# Side-chain substitutions in a minibinder against a bacterial DUF2071 protein

The starting design was an 84-residue minibinder that laid two helices against a bacterial DUF2071 domain-containing protein.

Target sequence: MHQNWHHLLFLHWEIPPEKLQALVPAGLEIDTFEGKAYVGLIPFTITGVRAVLTPPLPWISSFHEVNVRTYVHRNGRDPGVWFFSLDASSTLAVAAARAMYKLPYFDSDIDFDPSSLTFDSKRTDRRGQLPANAHVRYQPVEGPVQPARPGSLEHFLVERYILYAESDHTLYRARVHHQPYPLQRAELLGLEETLVWAAGIKRPENVPIRHYAREVNVKVYGPEKV

Starting binder: KLSEEEIRAMLNKKYIKIFAKKVAEQLEKEEAAAEEPSEDESEEERRARERRRKQRERAYDDAIGVILKKLMAGWAEDLARLLQ

Computed backbone of the complex, before any changes:
């Protein structure tokens, strides 16, 4: 399945690894950089969803998403992403992703203005889960636009190519492929959100680590049992 | 005479409508089955309600999976017929 990701904001806060470990399923270990673990909040836009000679997933067009995630590995191998939530503006994308990939997608009303990079989400999902919302305003900072250097914290946070999920005590994973992000620094002009709290995580009050990527072209592969 | 691209576009539009209707029907069932906590709910009652909620979510996702399989099969049959 092919798609394009646009206007990605990567926000990260340091969280004690033991607190995150308690929130992920057995079989996944919290990944750390220099002994520290992180939670991410990533709003972005998905467009151009298409498949080549494949199932009706091409029925799903463009939508916006904000996810809460952390970073994991299995026995020191296969580093990837564990999602606490993915709020998305397409009811059909939510339904298909939950059914096919076992990912924790939630229905949300999302407004995004690409000219001002103003992102507003309000969870509308009626399945009895915690309400959550986000208002985020950001901009790229003038300077280098380049891939994160291997071995850097930035690379640890953004260059992830395996998505982990769990359903009924079974681990699943899906591989993704994209070119390294054209990564740059970001300025956060406004942030009000409850998504991190809704994931069971007390968000630190300090300023998060902030990065921006304008666009990547992505292939998402079919899921497999781990 | 329609091209393969035009036939695929027509079929995708047809199946998007069917999928959207089926998803809406499943969401209505989930709304009707949703439980509200009581004011004096114990921790054990909360855990039980949460377990039931997770079971309903899994059942919903499984039902969507069955629907997707059927629609994909129907889409493939229609495509093969129309390309002949």
């Amino acid at each position: 399945m092919h798609q394009n990701w646009h206007h990605l904001l990567f926000l990260h806060w340091e969280i004690p690894p033991e607190k995150l470990q308690a929130l992920v399923p057995a079989g996944l270990e919290i990944d750390t950089f220099e002994g520290k673990a992180y939670v991410g909040l990533i709003p972005f836009t998905i467009t151009g969803v298409r498949a080549v000679l494949t199932p009706p997933l091409p029925w799903i067009s463009s939508f916006h998403e904000v996810n809460v995630r952390t970073y994991v590995h299995r026995n020191g191998r296969d580093p990837g992403v564990w999602f606490f939530s993915l709020d998305a503006s397409s009811t059909l994308a939510v339904a298909a992703a939950r059914a096919m990939y076992k990912l924790p997608y939630f229905d949300s009303d999302i407004d995004f203005d690409p000219s001002s990079l103003t992102f507003d989400s309000k969870r509308t999902d009626r399945r009895g889960q915690l309400p959550a919302n986000a208002h985020v305003r950001y901009q790229p900072v003038e300077g280098p636009v380049q891939p994160a250097r291997p071995g850097s914290l930035e690379h640890f946070l953004v260059e992830r190519y395996i998505l982990y999920a769990e359903s009924d005590h079974t681990l699943y994973r899906a591989r993704v492929h994209h070119q390294p992000y054209p990564l740059q620094r970001a300025e956060l002009l406004g942030l009000e959100e409850t998504l991190v709290w809704a994931a069971g995580i007390k968000r630190p009050e300090n300023v998060p680590i902030r990065h921006y990527a304008r666009e990547v072209n992505v292939k998402v592969y079919g899921p497999e049992k781990v | 005479k329609l091209s393969e691209e035009e036939i695929r576009a027509m079929l995708n539009k047809k199946y998007i409508k069917i999928f959207a209707k089926k998803v809406a029907e499943q969401l209505e069932k989930e709304e009707a089955a949703a439980e509200e906590p009581s004011e004096d709910e114990s921790e054990e009652e909360r855990r039980a309600r949460e377990r039931r909620r997770k079971q309903r979510e899994r059942a919903y996702d499984d039902a969507i999976g069955v629907i997707l399989k059927k629609l994909m099969a129907g889409w493939a049959e229609d495509l093969a017929r129309l390309l002949q």

The binder's Phe19, Ala20, Val23, Ile64 and Leu68 covered a nonpolar helical surface running from target Leu92 to Met100. Its Asn12, Tyr15, Ile16 and Leu71 surrounded Trp59 on a target loop. Salt bridges joined binder Glu31 to target Arg126, binder Glu57 and Asp61 to target Arg98, and binder Arg58 to target Asp168.

All structures and binding outcomes were computed, and none was measured. Each variant was made from, and compared with, the best design so far, termed the template. Below, residues belong to the binder unless assigned to the target.

1. After Glu31Phe and Glu50Arg, modelled binding stayed about level with the template, which was retained. Phe31, in helix 1, gave up the salt bridge to target Arg126 but made a backbone hydrogen bond to it and leaned on target Arg127. Glu28 formed a replacement bridge, which may have compensated. Position 50 made no steady contact in either form.

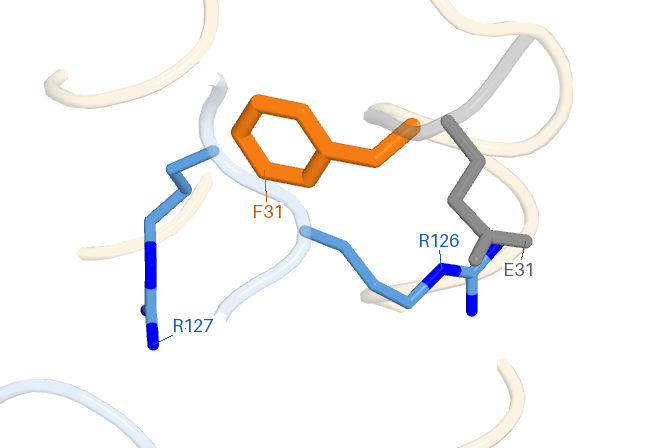
Glu31Phe beside target Arg126 and Arg127, with the old side chain gray, the new one orange and target residues blue. Only one of the repeated predictions is pictured each time, with dashes for its possible hydrogen bonds; the text follows the consensus of the predictions, so the two can differ.

2. The Arg53Gln/Asp61Tyr variant had lower estimated affinity than the template. In helix 2, Gln53 largely withdrew from target Gly128. Tyr61 reached target Ala95 and Ala99 and hydrogen-bonded to target Arg98 and Arg127, but these contacts possibly did not repay the lost salt bridge to Arg98.

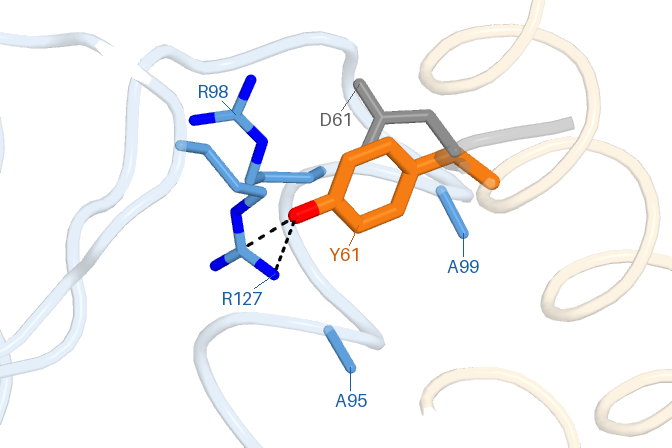
Asp61Tyr with target Ala95, Arg98, Ala99 and Arg127.

3. The Phe19Arg/Asp61Tyr variant was predicted to bind far less tightly. It could not be placed reliably on the target, so its contacts were unknown. Asp61Tyr had not prevented placement in variant 2, which cast suspicion on the charge introduced where Phe19, in helix 1, had met nonpolar target Leu92.

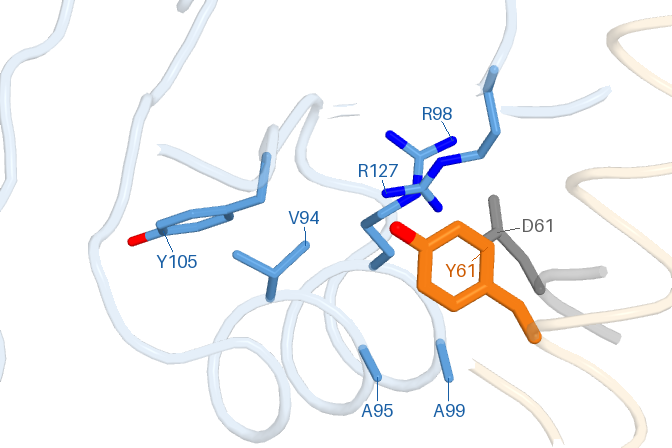
Asp61Tyr near target Ala95, Arg98 and Arg127, with the variant overlaid on the template's pose.

4. The binder bearing Phe19Leu and Ala20Arg was expected to engage the target far more weakly. Its binding position was also uncertain. Both original residues had rested against target Leu92, so a smaller side chain at 19 and a long, charged one at 20 may have spoiled that fit.

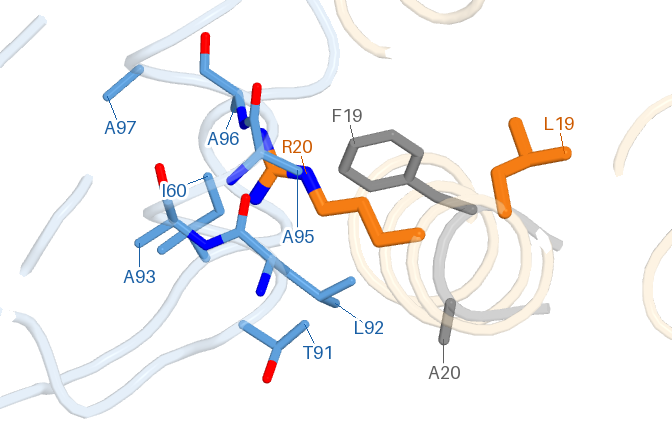
Phe19Leu and Ala20Arg near target Leu92, Ala95 and Ala96, superimposed on the template's pose.

5. With Val23Glu, Ala34Lys and Glu50Asp, modelled binding fell. Val23 had lain against target Leu92 and Ala95, whereas Glu23 sat near target Asp107, where like charges probably repelled. Lys34, in a loop, gained a hydrogen bond to the backbone of target Arg126, and Asp50 stayed clear of the target.

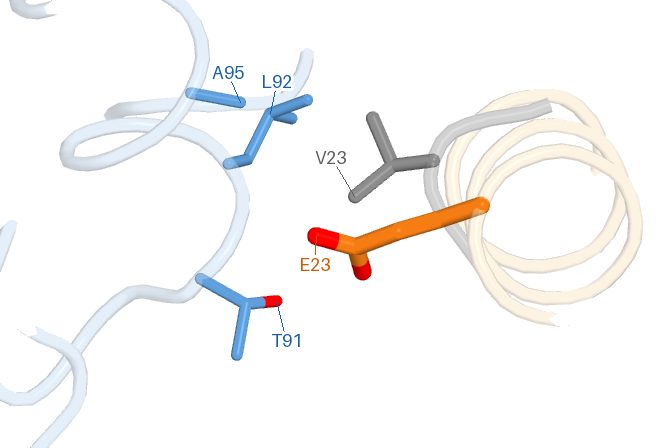
Val23Glu with target Thr91, Leu92 and Ala95.

6. The Ile16Ala/Val23Ile variant had higher estimated affinity and became the template. Ile23 kept valine's contacts with target Leu92 and Ala95 using a slightly larger nonpolar side chain. Ala16 only grazed target Trp59, while Asn12, Met72 and Trp75 gained contact with target Pro58. Less bulk at 16 may have let that loop settle closer, although neither substitution was tested alone.

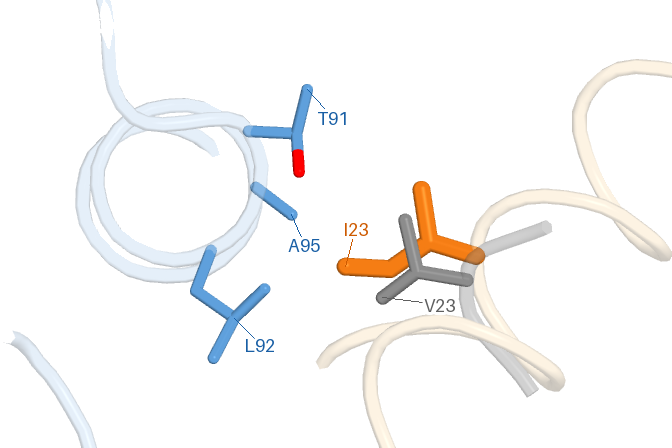
Val23Ile with target Thr91, Leu92 and Ala95.

7. The Ala20Pro/Glu30Asp variant was predicted to bind far less tightly. Pro20 met target Leu92 more fully than alanine had, and position 30 remained at the fringe of target Arg127. Proline lacks the backbone hydrogen that a helix needs and may have distorted helix 1, consistent with Asn12 losing target Trp59.

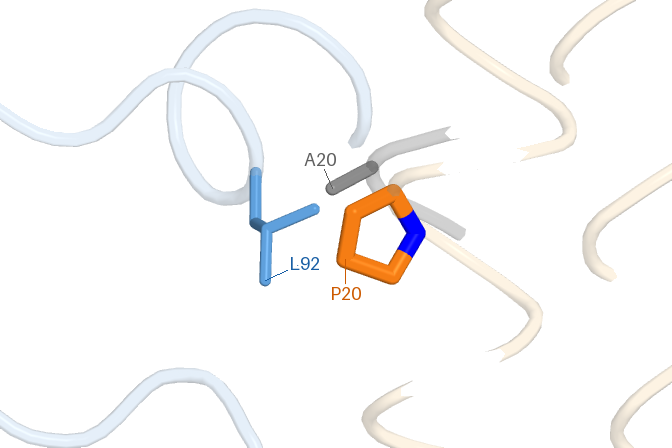
Ala20Pro beside target Leu92.

8. The binder bearing Phe19Trp, Glu31Lys and Arg58His was expected to engage the target far more weakly. Trp19 kept target Trp59 and Leu92 and added Ala95 and Ala96. However, His58 lost the salt bridge to target Asp168, and Lys31 lost its slight contact with the like-charged target Arg126. Poorer charge pairing or crowding by the larger ring could have been responsible.

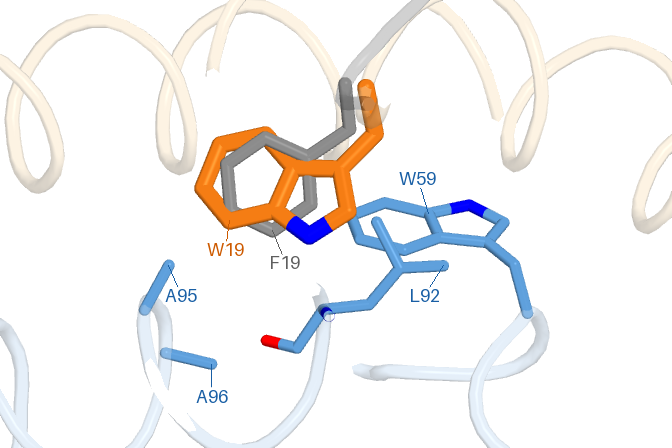
Phe19Trp among target Trp59, Leu92, Ala95 and Ala96.

9. After Ile18Leu, Leu27Met and Glu30Leu, modelled binding rose, and all three helix 1 substitutions entered the template. Met27 reached target Arg126 as well as Arg127, and Leu30 lay against Arg127, which glutamate had only brushed. Position 18 made no steady contact before or after. Arginine has a hydrocarbon stem beneath its charged tip, and covering these stems plausibly contributed.

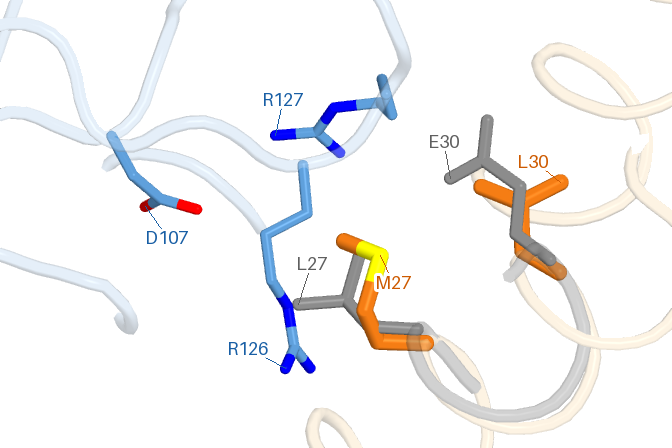
Leu27Met and Glu30Leu with target Asp107, Arg126 and Arg127.

10. The Phe19Leu/Leu68Phe/Leu71Asn variant had much lower estimated affinity. Leu19 kept target Trp59 but lost Leu92 and Ala96. In helix 2, Phe68 lay over target Ala95 and Ala96, abandoning target Leu57, Trp59 and Met100, and polar Asn71 scarcely reached Trp59. Together the changes appeared to loosen the nonpolar centre of the interface.

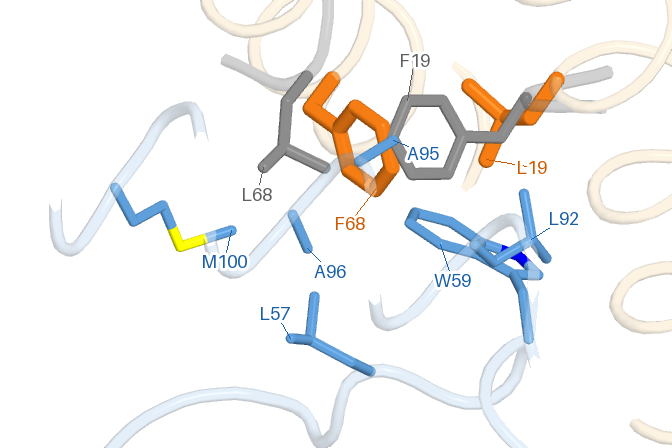
Leu68Phe and Phe19Leu with target Leu57, Trp59, Leu92, Ala96 and Met100.

11. The Ala20Val/Ile23Phe variant was predicted to bind far less tightly. Val20 pressed on target Leu92, and Phe23 kept isoleucine's partners, target Thr91, Leu92 and Ala95. Yet Asn12 lost target Trp59 and Met27 lost both target arginines, suggesting that the added bulk propped helix 1 away from the surface.

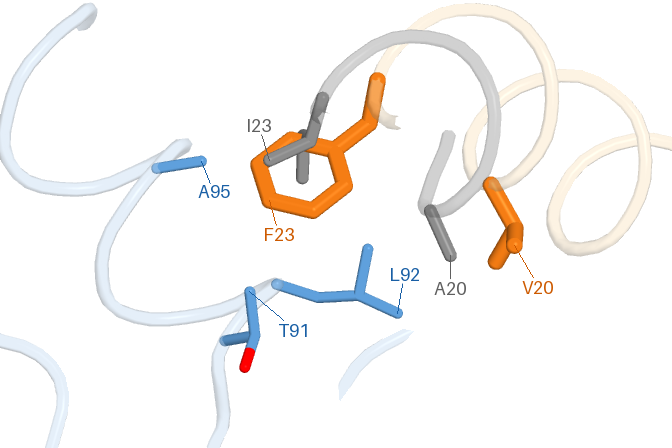
Ile23Phe and Ala20Val against target Thr91, Leu92 and Ala95.

12. The binder bearing Met27Ile, Glu57Pro and Tyr60Pro was expected to engage the target far more weakly. No dependable binding arrangement emerged. The two prolines probably disrupted helix 2, and Pro57 could not replace the salt bridge to target Arg98. The effect of Ile27, facing target Arg126 and Arg127, could not be separated.

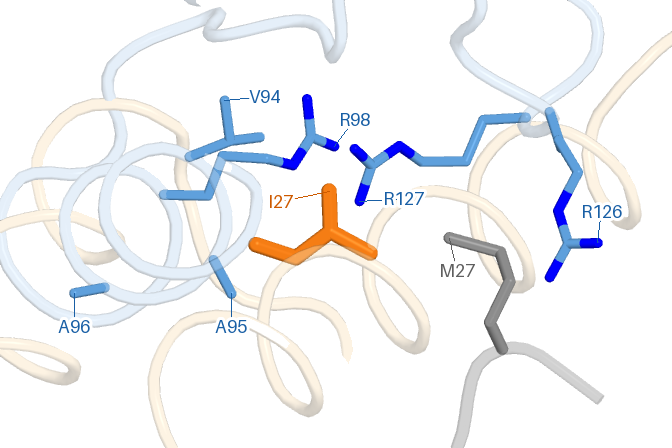
Met27Ile near target Arg98, Arg126 and Arg127, with the variant placed in the template's pose.

13. With Phe19Leu, Ile23His and Glu57Asp, modelled binding dropped sharply. Leu19 lost target Ala96, and the more polar His23 retained only target Ala95. Asp57 kept the negative charge but seemed too short to bridge to target Arg98. The bridge from Glu31 to target Arg126 also disappeared.

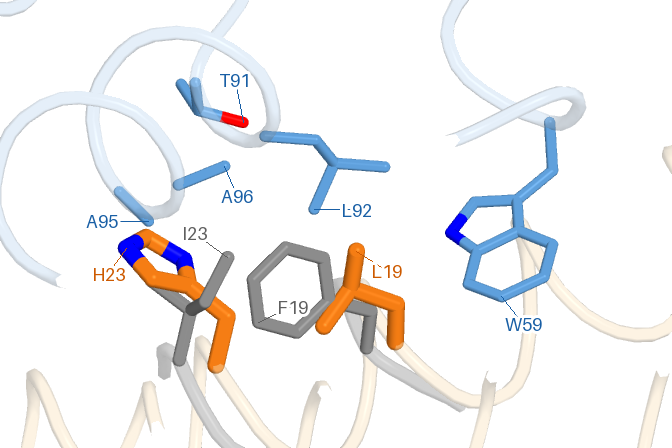
Phe19Leu and Ile23His with target Trp59, Thr91, Leu92, Ala95 and Ala96.

14. The Ile23Glu/Glu57Trp/Leu71Asn variant had much lower estimated affinity. Glu23 left target Thr91 and Leu92, as might be expected of a charge on a largely nonpolar patch. Trp57 traded the bridge to target Arg98 for contact with target Arg126 and Arg127, possibly displacing Met27 and Leu30, which both lost that loop. Asn71 still met target Trp59.

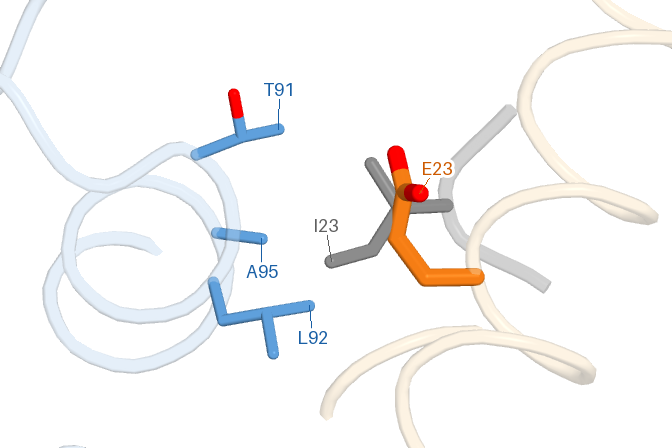
Ile23Glu with target Thr91, Leu92 and Ala95.

15. The Ala20His/Glu31Pro/Glu57Asn variant was predicted to bind less tightly. His20 rested on target Leu92, and Asn57 hydrogen-bonded to the backbone of target Arg127. Neither Pro31 nor Asn57 carried a charge, and the loss of their bridges to target Arg126 and Arg98 may have outweighed those gains.

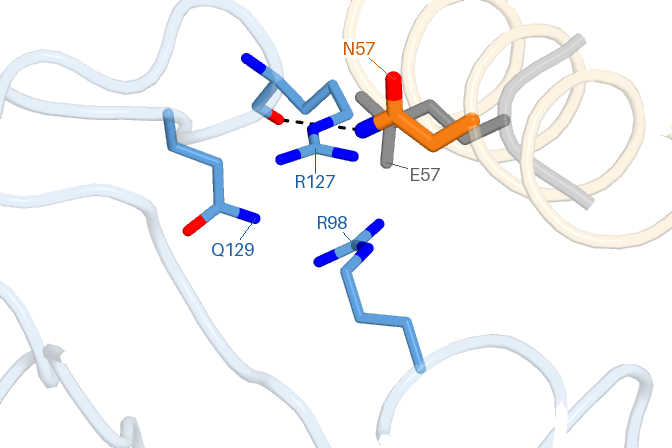
Glu57Asn with target Arg98, Arg127 and Gln129.

16. The binder bearing Asn12Ser, Phe19Trp and Ile64His was expected to engage the target more weakly. Trp19 added target Ala95 and a hydrogen bond to the backbone of target Leu92. The shorter Ser12 nearly lost target Pro58 and Trp59, His64 only skimmed target Ala95 and Ala99, and Glu57 lost its bridge to target Arg98. As in variant 8, the larger ring's extra contacts evidently did not secure a predicted gain.

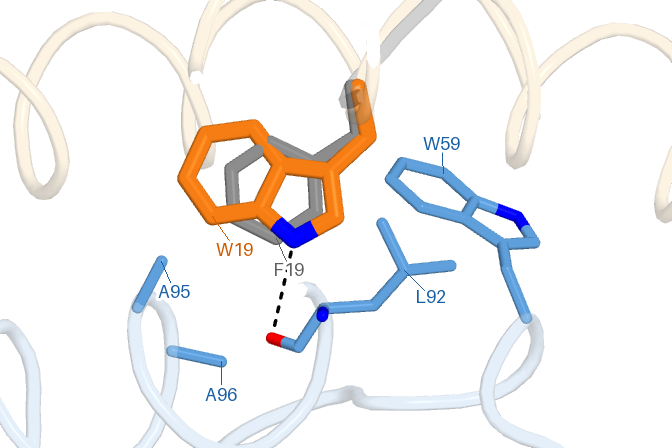
Phe19Trp with target Trp59, Leu92, Ala95 and Ala96.

The best design was variant 9, which carried Ile16Ala, Ile18Leu, Val23Ile, Leu27Met and Glu30Leu. It was predicted to bind far better than the starting design, through a confidently modelled interface.

Final binder: KLSEEEIRAMLNKKYAKLFAKKIAEQMEKLEAAAEEPSEDESEEERRARERRRKQRERAYDDAIGVILKKLMAGWAEDLARLLQ

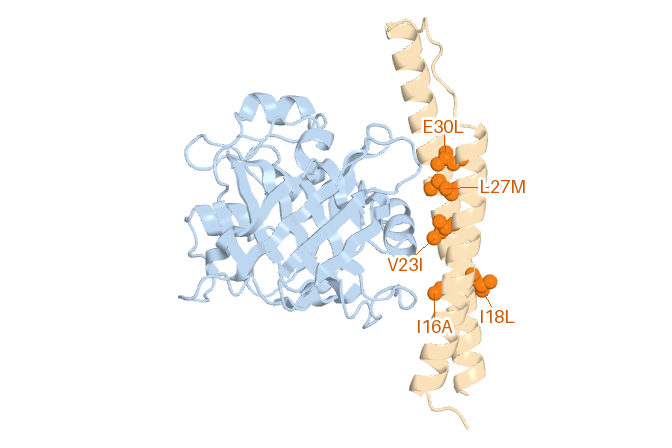
The final complex, with the target pale blue, the binder pale orange and side chains that differ from the start as orange spheres.

The predictions favored a closely fitted nonpolar centre. Phe19, Ile23, Ile64 and Leu68 covered the target helix from Thr91 to Met100, with small alanines at binder positions 16 and 20. Asn12, Tyr15, Leu71, Met72 and Trp75 gathered around target Trp59 and its loop. At the edge, the predictions favored nonpolar Met27 and Leu30 along target Arg126 and Arg127, acidic Glu57 and Asp61 facing target Arg98, and basic Arg58 facing target Asp168. Glu31 paired with target Arg126 but appeared replaceable in the starting design.

The predictions disfavored variants that replaced Phe19, enlarged Ala20, placed a polar or aromatic residue at 23, or removed a bridge to target Arg98. The same held for polar residues at 64 or 71 and prolines within either helix. Because substitutions always came in groups, these preferences for individual positions remained inferences.